# Designing an antibody Fv against a phage protein

The target is a phage protein: MTEFDIGEFYIHGDAREVDGEFQAVIIMRAKPPLTTVTAHQVEKDRWFKTVDAAAVAAKEAAKALKTAVDSGALNS

The starting Fv, numbered sequentially along each chain: VH: QVQLVQSGAEVKKPGSSVKVSCKASGGILDNVSDSWVRQAPGQGLEYLGWIMSDFGLPKYNEKFKGRVTITADKSTSTAYMELSSLRSEDTAVYYCARQSLFDPGKTERPLYWGQGTMVTVSS VL: DVVMTQSPLSLPVTLGQPASISCRSSQSLLDEDGDTYLYWFQQRPGQSPRRLIYKVSNRASGVPDRFSGSGSGTDFTLKISRVEAEDVGVYYCMQAIQFPPTFGQGTKLEIK

Co-folded model of the target and the binder:
Amino acid sequence: MTEFDIGEFYIHGDAREVDGEFQAVIIMRAKPPLTTVTAHQVEKDRWFKTVDAAAVAAKEAAKALKTAVDSGALNS
Amino acid sequence: QVQLVQSGAEVKKPGSSVKVSCKASGGILDNVSDSWVRQAPGQGLEYLGWIMSDFGLPKYNEKFKGRVTITADKSTSTAYMELSSLRSEDTAVYYCARQSLFDPGKTERPLYWGQGTMVTVSS
Amino acid sequence: DVVMTQSPLSLPVTLGQPASISCRSSQSLLDEDGDTYLYWFQQRPGQSPRRLIYKVSNRASGVPDRFSGSGSGTDFTLKISRVEAEDVGVYYCMQAIQFPPTFGQGTKLEIK
Repeated sequence: MTEFDIGEFYIHGDAREVDGEFQAVIIMRAKPPLTTVTAHQVEKDRWFKTVDAAAVAAKEAAKALKTAVDSGALNS
Repeated sequence: QVQLVQSGAEVKKPGSSVKVSCKASGGILDNVSDSWVRQAPGQGLEYLGWIMSDFGLPKYNEKFKGRVTITADKSTSTAYMELSSLRSEDTAVYYCARQSLFDPGKTERPLYWGQGTMVTVSS
Repeated sequence: DVVMTQSPLSLPVTLGQPASISCRSSQSLLDEDGDTYLYWFQQRPGQSPRRLIYKVSNRASGVPDRFSGSGSGTDFTLKISRVEAEDVGVYYCMQAIQFPPTFGQGTKLEIK
């Protein structure tokens, strides 16, 4: 699992299954002593047939978020 | 085509605050970043900060040390920048800029700019 | 913060002739993944900025091919092969290797 440190949170990409399809999500985990964990669907208009395809997309999205946090949002 | 429309020009006294809005046509704020950049008359560009509202992640240029607050309201598709304790050197045009963070199938993500909001700080 | 230094600050050019703008950063803009976070923006009179070049040499969508970017490390160049009247405005380089993004002072391009 590739995990990125974005300051107040660690993030990583994951896939989840919904109704026989897969979603790409970014998991945000608060740093101890906080225990908050949230999931944020990304590429929500895209259909993924396999867990591996969703996981790859999620990993790319997590990296993109890390880059935006480190350098600012004008960095495309 | 996305259009970003900012609130109108403001004239403020030193020590007061200003809040500039930036509304995107046709959309809810999903997986976008909204950045704020300013330009003093005859001067260059200066970055204030940004927000990714879907993640609750604002980030600020330390130069402004708690004087800037960037927020978003998803129900109105609007981002806001508030600058407090205004000084004459805060006189500038303030721009918002928006980019989608996750735009799959593209090697370049489009970057859209608001029209700018003139804020004049004078005694 | 990373300091961005542009030269020249004023650039009068004859229509149809080439133009070149230099930008230097106070530290390398190369990241560990091999990307270089140097950007060029154009601001026409009375308008908002517009992105011309991203990551050193990639033209943004809708930017004419007479614009090109080059450079590495700390030294970068924007070139216009044949200046047209619509190119009048101020050009800014920007770094995005380290928050906050910072801009050069700007280069004002004018037709002489």

All structures and outcomes here are computed predictions, and no binding has been measured.

## Variant 1

Problem: Heavy-chain D30 forms a salt bridge with target K44, and heavy-chain S35 rests against target L74. Is D30->I + S35->G positive, negative or null for affinity?

Solution: Negative, by prediction, so the starting design stays. I30 touches K44 without pairing charges, and G35 gives up L74. Either loss could be responsible.

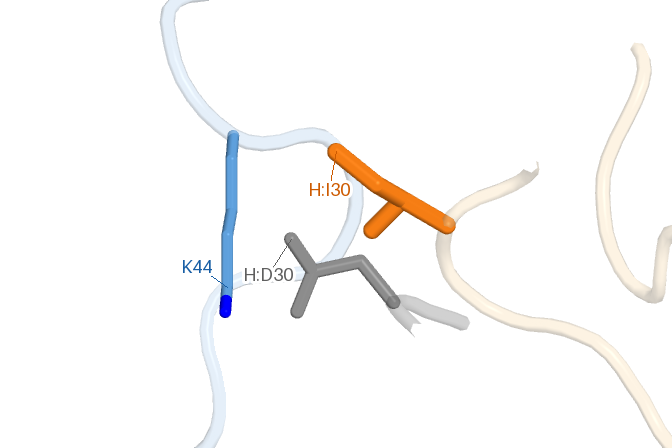
Heavy-chain D30->I beside target K44, with the old side chain gray, the new one orange and the target blue. These views use one predicted model apiece and draw its polar contacts as dashes; the description keeps to bonds found in a majority of the models.

## Variant 2

Problem: Heavy-chain F102 lies against target V42, A61 and A64, and heavy-chain R109 hydrogen-bonds through its backbone to target S76. Does F102->M + R109->L make a weaker binder?

Solution: Yes, it is predicted to be weaker and is dropped. M102 keeps V42 but shifts to target I26 and L65, while L109 only grazes S76. A flexible methionine may fill this hydrophobic patch less well than a ring, though neither mutation is tested alone.

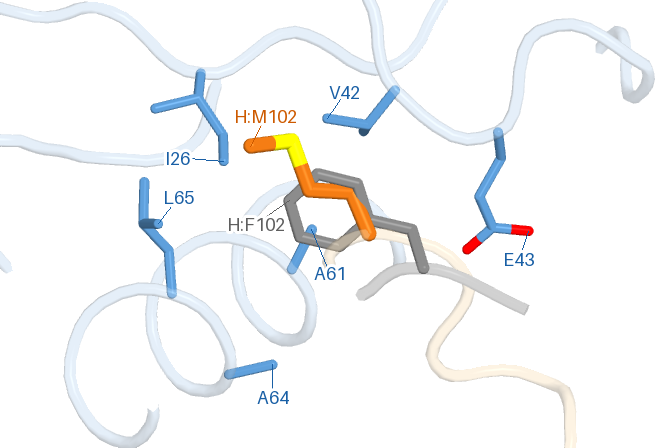
Heavy-chain F102->M among target I26, V42, A61, A64 and L65.

## Variant 3

Problem: Heavy-chain Q99 hydrogen-bonds to target S76. Light-chain A96 touches target N75 and bonds through its backbone to target S71. Would Q99->N + A96->S strengthen the grip?

Solution: No, modelled binding stays roughly where it was, and the starting design remains. N99 bonds to the target backbone at A73 and N75, while S96 touches S71 without the hydrogen bond. Gains and losses may cancel.

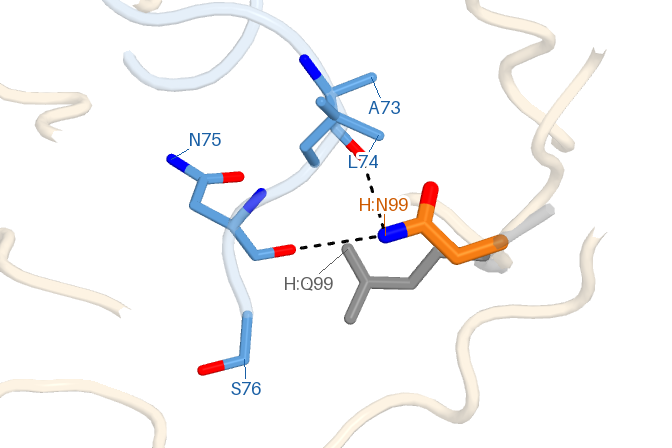
Heavy-chain Q99->N beside target A73 through S76.

## Variant 4

Problem: Heavy-chain W50 covers target A68, V69 and A73, and heavy-chain E108 scarcely reaches target S76. With W50->I + E108->D, should we expect improvement?

Solution: Yes, a large improvement is expected, and this becomes the best design so far. I50 sits against target G72 and A73, heavy-chain M52 takes over A68 and V69, and D108 hydrogen-bonds to S76. Removing the bulky ring plausibly lets CDR-H2 settle against the target helix, though D108 may contribute.

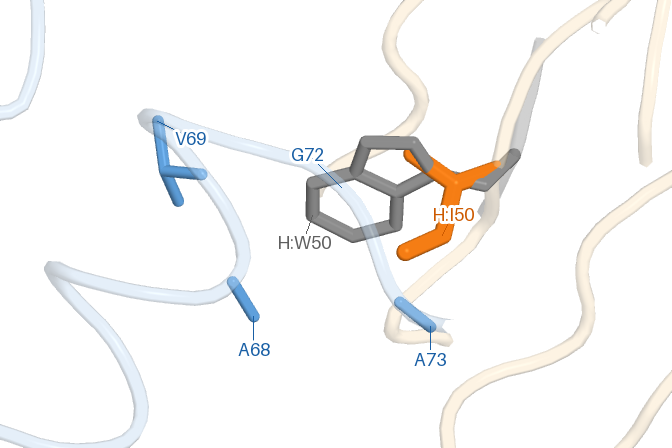
Heavy-chain W50->I near target A68, V69, G72 and A73.

## Variant 5

Problem: Heavy-chain M52 now spans target L65, A68 and V69, and heavy-chain R109 leans on target S76. How would M52->I + R109->K change engagement?

Solution: It weakens predicted engagement and is not kept. I52 retains only L65, while the K109 backbone bonds to S76. Branched isoleucine probably lacks methionine's reach along the helix.

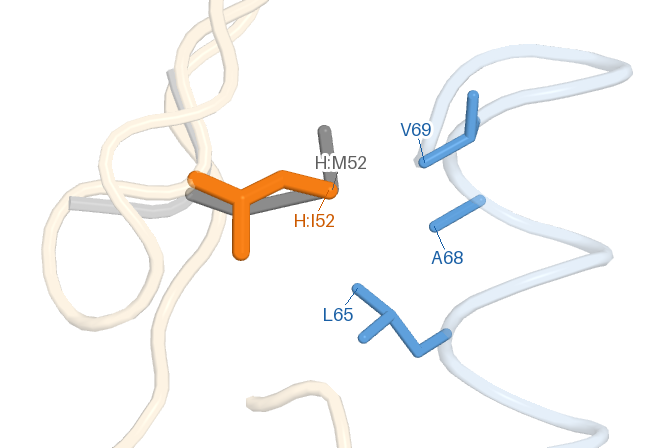
Heavy-chain M52->I facing target L65, A68 and V69.

## Variant 6

Problem: Heavy-chain F55 nestles among target I26, M28, H40, V42 and L65, and heavy-chain R109 touches target S76. Is F55->T + R109->L an improvement?

Solution: No, it is a large predicted regression and is discarded. The complex cannot be modelled reliably, so the new contacts are unknown. Small, polar threonine probably cannot replace a ring lodged between the target's strands and helix, although L109 may also cost something.

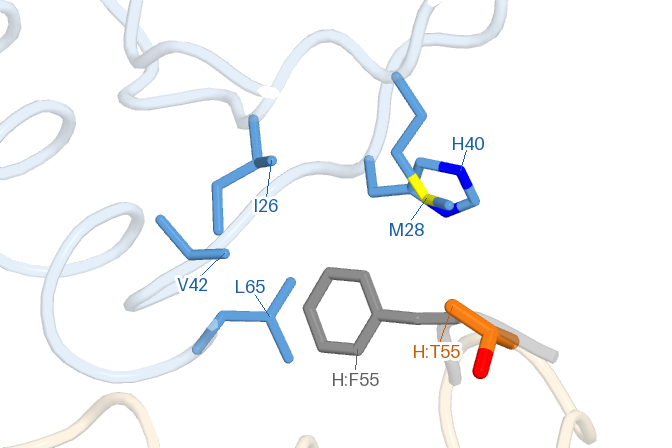
Heavy-chain F55->T, overlaid on the earlier design's pose, with target I26, M28, H40, V42 and L65.

## Variant 7

Problem: Heavy-chain R109 contacts target S76, and light-chain D33 forms a salt bridge with target K63. Rate R109->L + D33->I as positive, negative or null for affinity.

Solution: Strongly negative in the prediction, so neither is kept. Both new side chains only brush their partners, and heavy-chain D108 loses its bond to S76. Leaving K63 without its countercharge is a likely cost, but R109->L also appears in variants 2 and 6 and may share the blame.

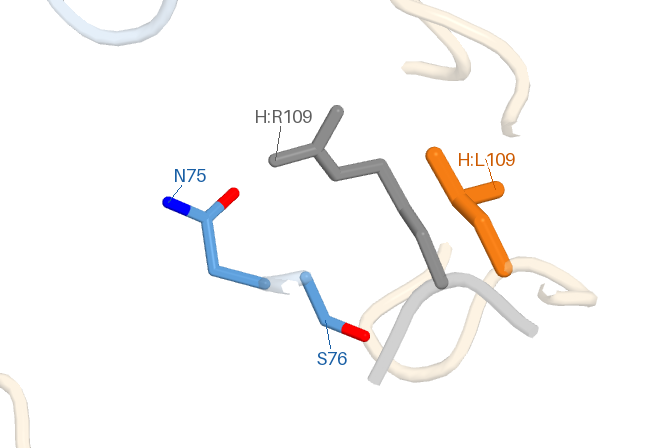
Heavy-chain R109->L near target N75 and S76.

## Variant 8

Problem: In CDR-H3, heavy-chain Q99 now bonds to the backbone of target N75, and heavy-chain P104 rests on target E43. Does Q99->R + P104->S weaken the binder?

Solution: No, it is predicted to be stronger and becomes the best design so far. R99 keeps the N75 bond and adds packing and a backbone bond at target A73. S104 hardly meets E43, which heavy-chain F102 now contacts. Arginine's reach or a loop freed of proline could explain the gain, which comes despite losing the bond from heavy-chain D108 to target S76.

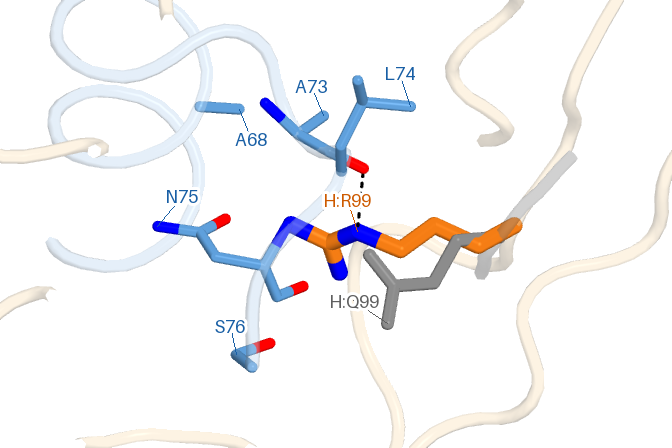
Heavy-chain Q99->R with target A68 and A73 through S76.

## Variant 9

Problem: Heavy-chain R99 holds the target backbone at A73 and N75, and light-chain Y37 grazes that N75. Would R99->Q + Y37->M tighten the grip?

Solution: No, computed binding is about the same, so R99 and Y37 stay. Q99 keeps only the N75 bond and M37 remains peripheral. New hydrogen bonds, from heavy-chain T107 to target S76 and light-chain R51 to target L74, may compensate. Arginine appears replaceable here.

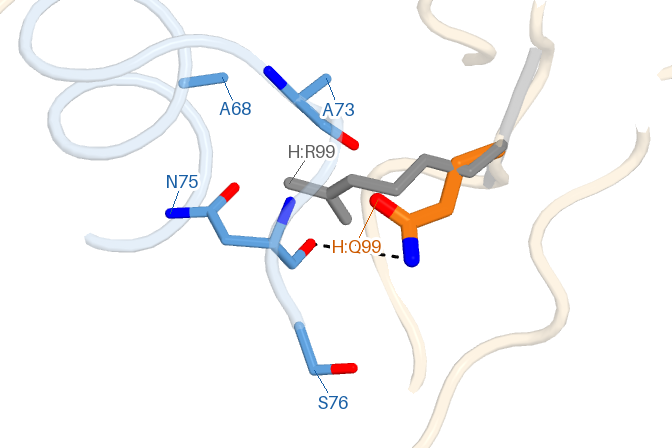
Heavy-chain R99->Q with target A68, A73, N75 and S76.

## Variant 10

Problem: In CDR-H1, heavy-chain V32 makes no lasting target contact, and heavy-chain S33 skims target A73. Should we expect V32->P + S33->A to improve the binder?

Solution: Yes, improvement is expected, and this is now the best design so far. The contacts are unchanged and do not explain it. Proline may stiffen the loop in a useful shape, but that is conjecture.

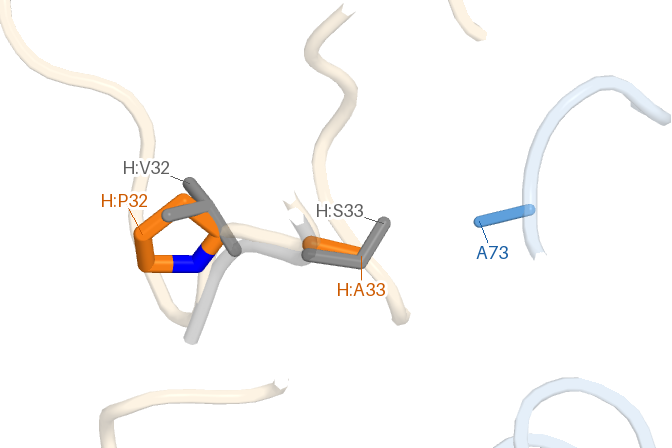
Heavy-chain V32->P + S33->A with target A73.

## Variant 11

Problem: Heavy-chain I28 has no stable target contact, while heavy-chain I50 fits against target G72 and A73. How would I28->T + I50->W alter engagement?

Solution: Modelled engagement weakens, and both isoleucines stay. W50 reclaims target A68 and V69, while heavy-chain M52 loses those and target L65. This mirrors variant 4 and suggests that the ring crowds methionine off the helix.

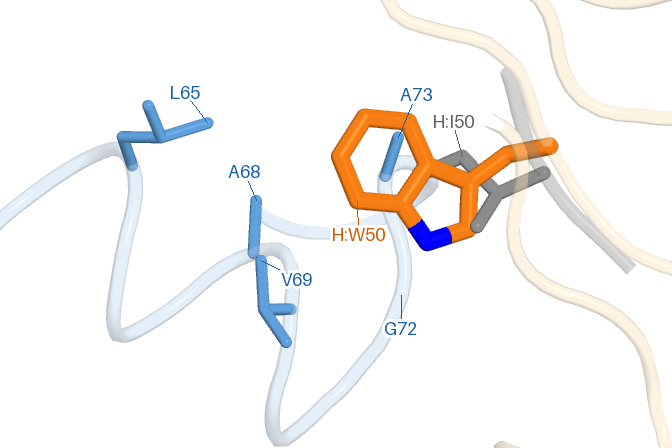
Heavy-chain I50->W near target L65, A68, V69, G72 and A73.

## Variant 12

Problem: Heavy-chain I50 meets target G72 and A73, and light-chain Y37 lightly brushes target T67 and N75. Does I50->W + Y37->M represent an improvement?

Solution: No, a regression is predicted, and it is set aside. W50 hydrogen-bonds to the backbone of target A68, but heavy-chain M52 loses target V69 and heavy-chain R99 loses A73. M37 still only grazes N75. Since variant 9 tolerates Y37->M, tryptophan is the likelier cause.

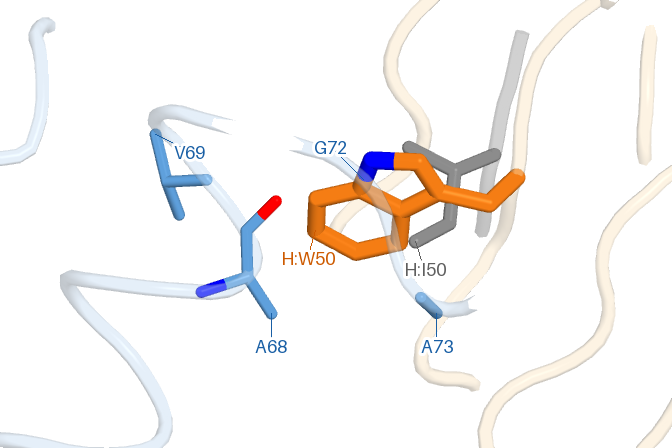
Heavy-chain I50->W beside target A68, V69, G72 and A73.

## Variant 13

Problem: Heavy-chain R99 bonds to target A73 and N75, and light-chain P101 sits against target S71. Is R99->N + P101->V positive, negative or null for affinity?

Solution: Negative, as computed, so it is dropped. N99 keeps only the A73 bond, V101 scarcely reaches S71, and heavy-chain W113 loses target L74. Because variant 3 tolerates N99, the cost may lie in reshaping CDR-L3 without its proline.

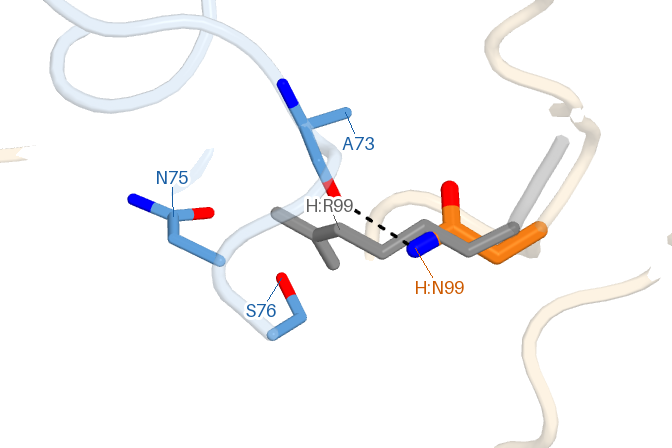
Heavy-chain R99->N beside target A73, N75 and S76.

## Variant 14

Problem: Heavy-chain R109 now just grazes target S76. Light-chain F99 touches target D70 and G72, pairing backbones with D70. Does R109->K + F99->Y make a weaker binder?

Solution: Not weaker, just equivalent in the prediction, and it is not adopted. K109 stays marginal, while Y99 keeps the backbone bond and trades G72 for target S71. Preserving the charge and the ring probably explains the tolerance.

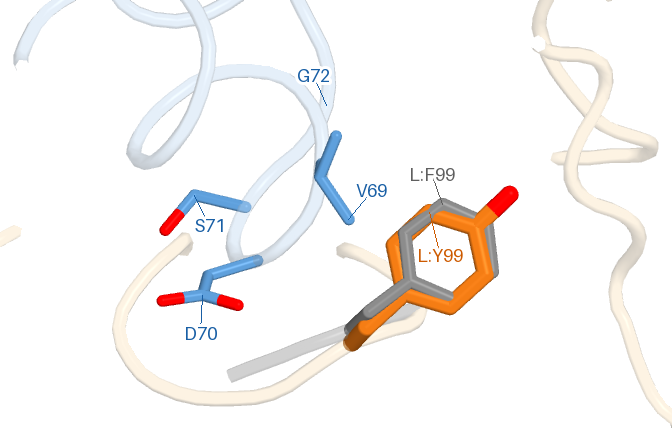
Light-chain F99->Y alongside target V69 through G72.

## Variant 15

Problem: Heavy-chain R99 bonds to target A73 and N75, and light-chain Y37 skims target T67 and N75. Would R99->S + Y37->S strengthen the grip?

Solution: No, predicted binding stays roughly level, and neither is kept. S99 still bonds to the A73 backbone, while S37 has no lasting target contact. Neither position seems to need a large side chain.

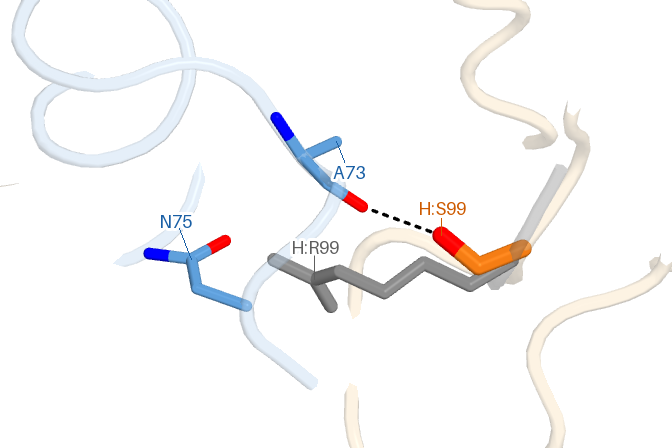
Heavy-chain R99->S beside target A73 and N75.

## What the predictions favor

The best design overall is variant 10, predicted to bind far better than the start. It carries heavy-chain V32->P + S33->A + W50->I + Q99->R + P104->S + E108->D.

Its sequence: VH: QVQLVQSGAEVKKPGSSVKVSCKASGGILDNPADSWVRQAPGQGLEYLGIIMSDFGLPKYNEKFKGRVTITADKSTSTAYMELSSLRSEDTAVYYCARRSLFDSGKTDRPLYWGQGTMVTVSS VL: DVVMTQSPLSLPVTLGQPASISCRSSQSLLDEDGDTYLYWFQQRPGQSPRRLIYKVSNRASGVPDRFSGSGSGTDFTLKISRVEAEDVGVYYCMQAIQFPPTFGQGTKLEIK

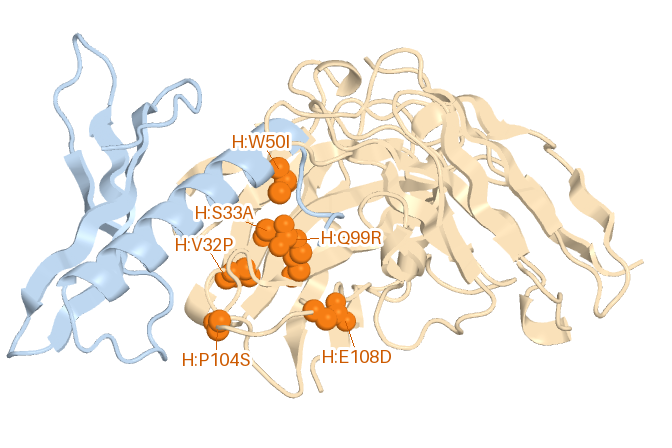
The final complex, with the target pale blue, the binder pale orange and side chains that differ from the start as orange spheres.

The predictions favor hydrophobic coverage of the target's strands and helix. Aromatic heavy-chain F55 and F102 fill the area around target I26 and V42, with heavy-chain L57 alongside. Long, flexible heavy-chain M52 spans target L65, A68 and V69, apparently helped by a compact isoleucine at heavy-chain position 50.

At the target's tail, L74 is enclosed by heavy-chain S35, Y47, L111 and W113 and light-chain M94. Heavy-chain position 99 bonds to the nearby target backbone and accepts several polar side chains. The predictions also favor acidic light-chain D33 opposite target K63, keeping heavy-chain D30 and light-chain P101, and, for unclear reasons, heavy-chain P32 with A33.

They argue against tryptophan at heavy-chain position 50, shortening M52, removing the F55 or F102 rings, and exchanging heavy-chain D30, heavy-chain R109 or light-chain D33 for hydrophobic residues. Because every mutation is tested with a partner, each single-position preference remains an inference.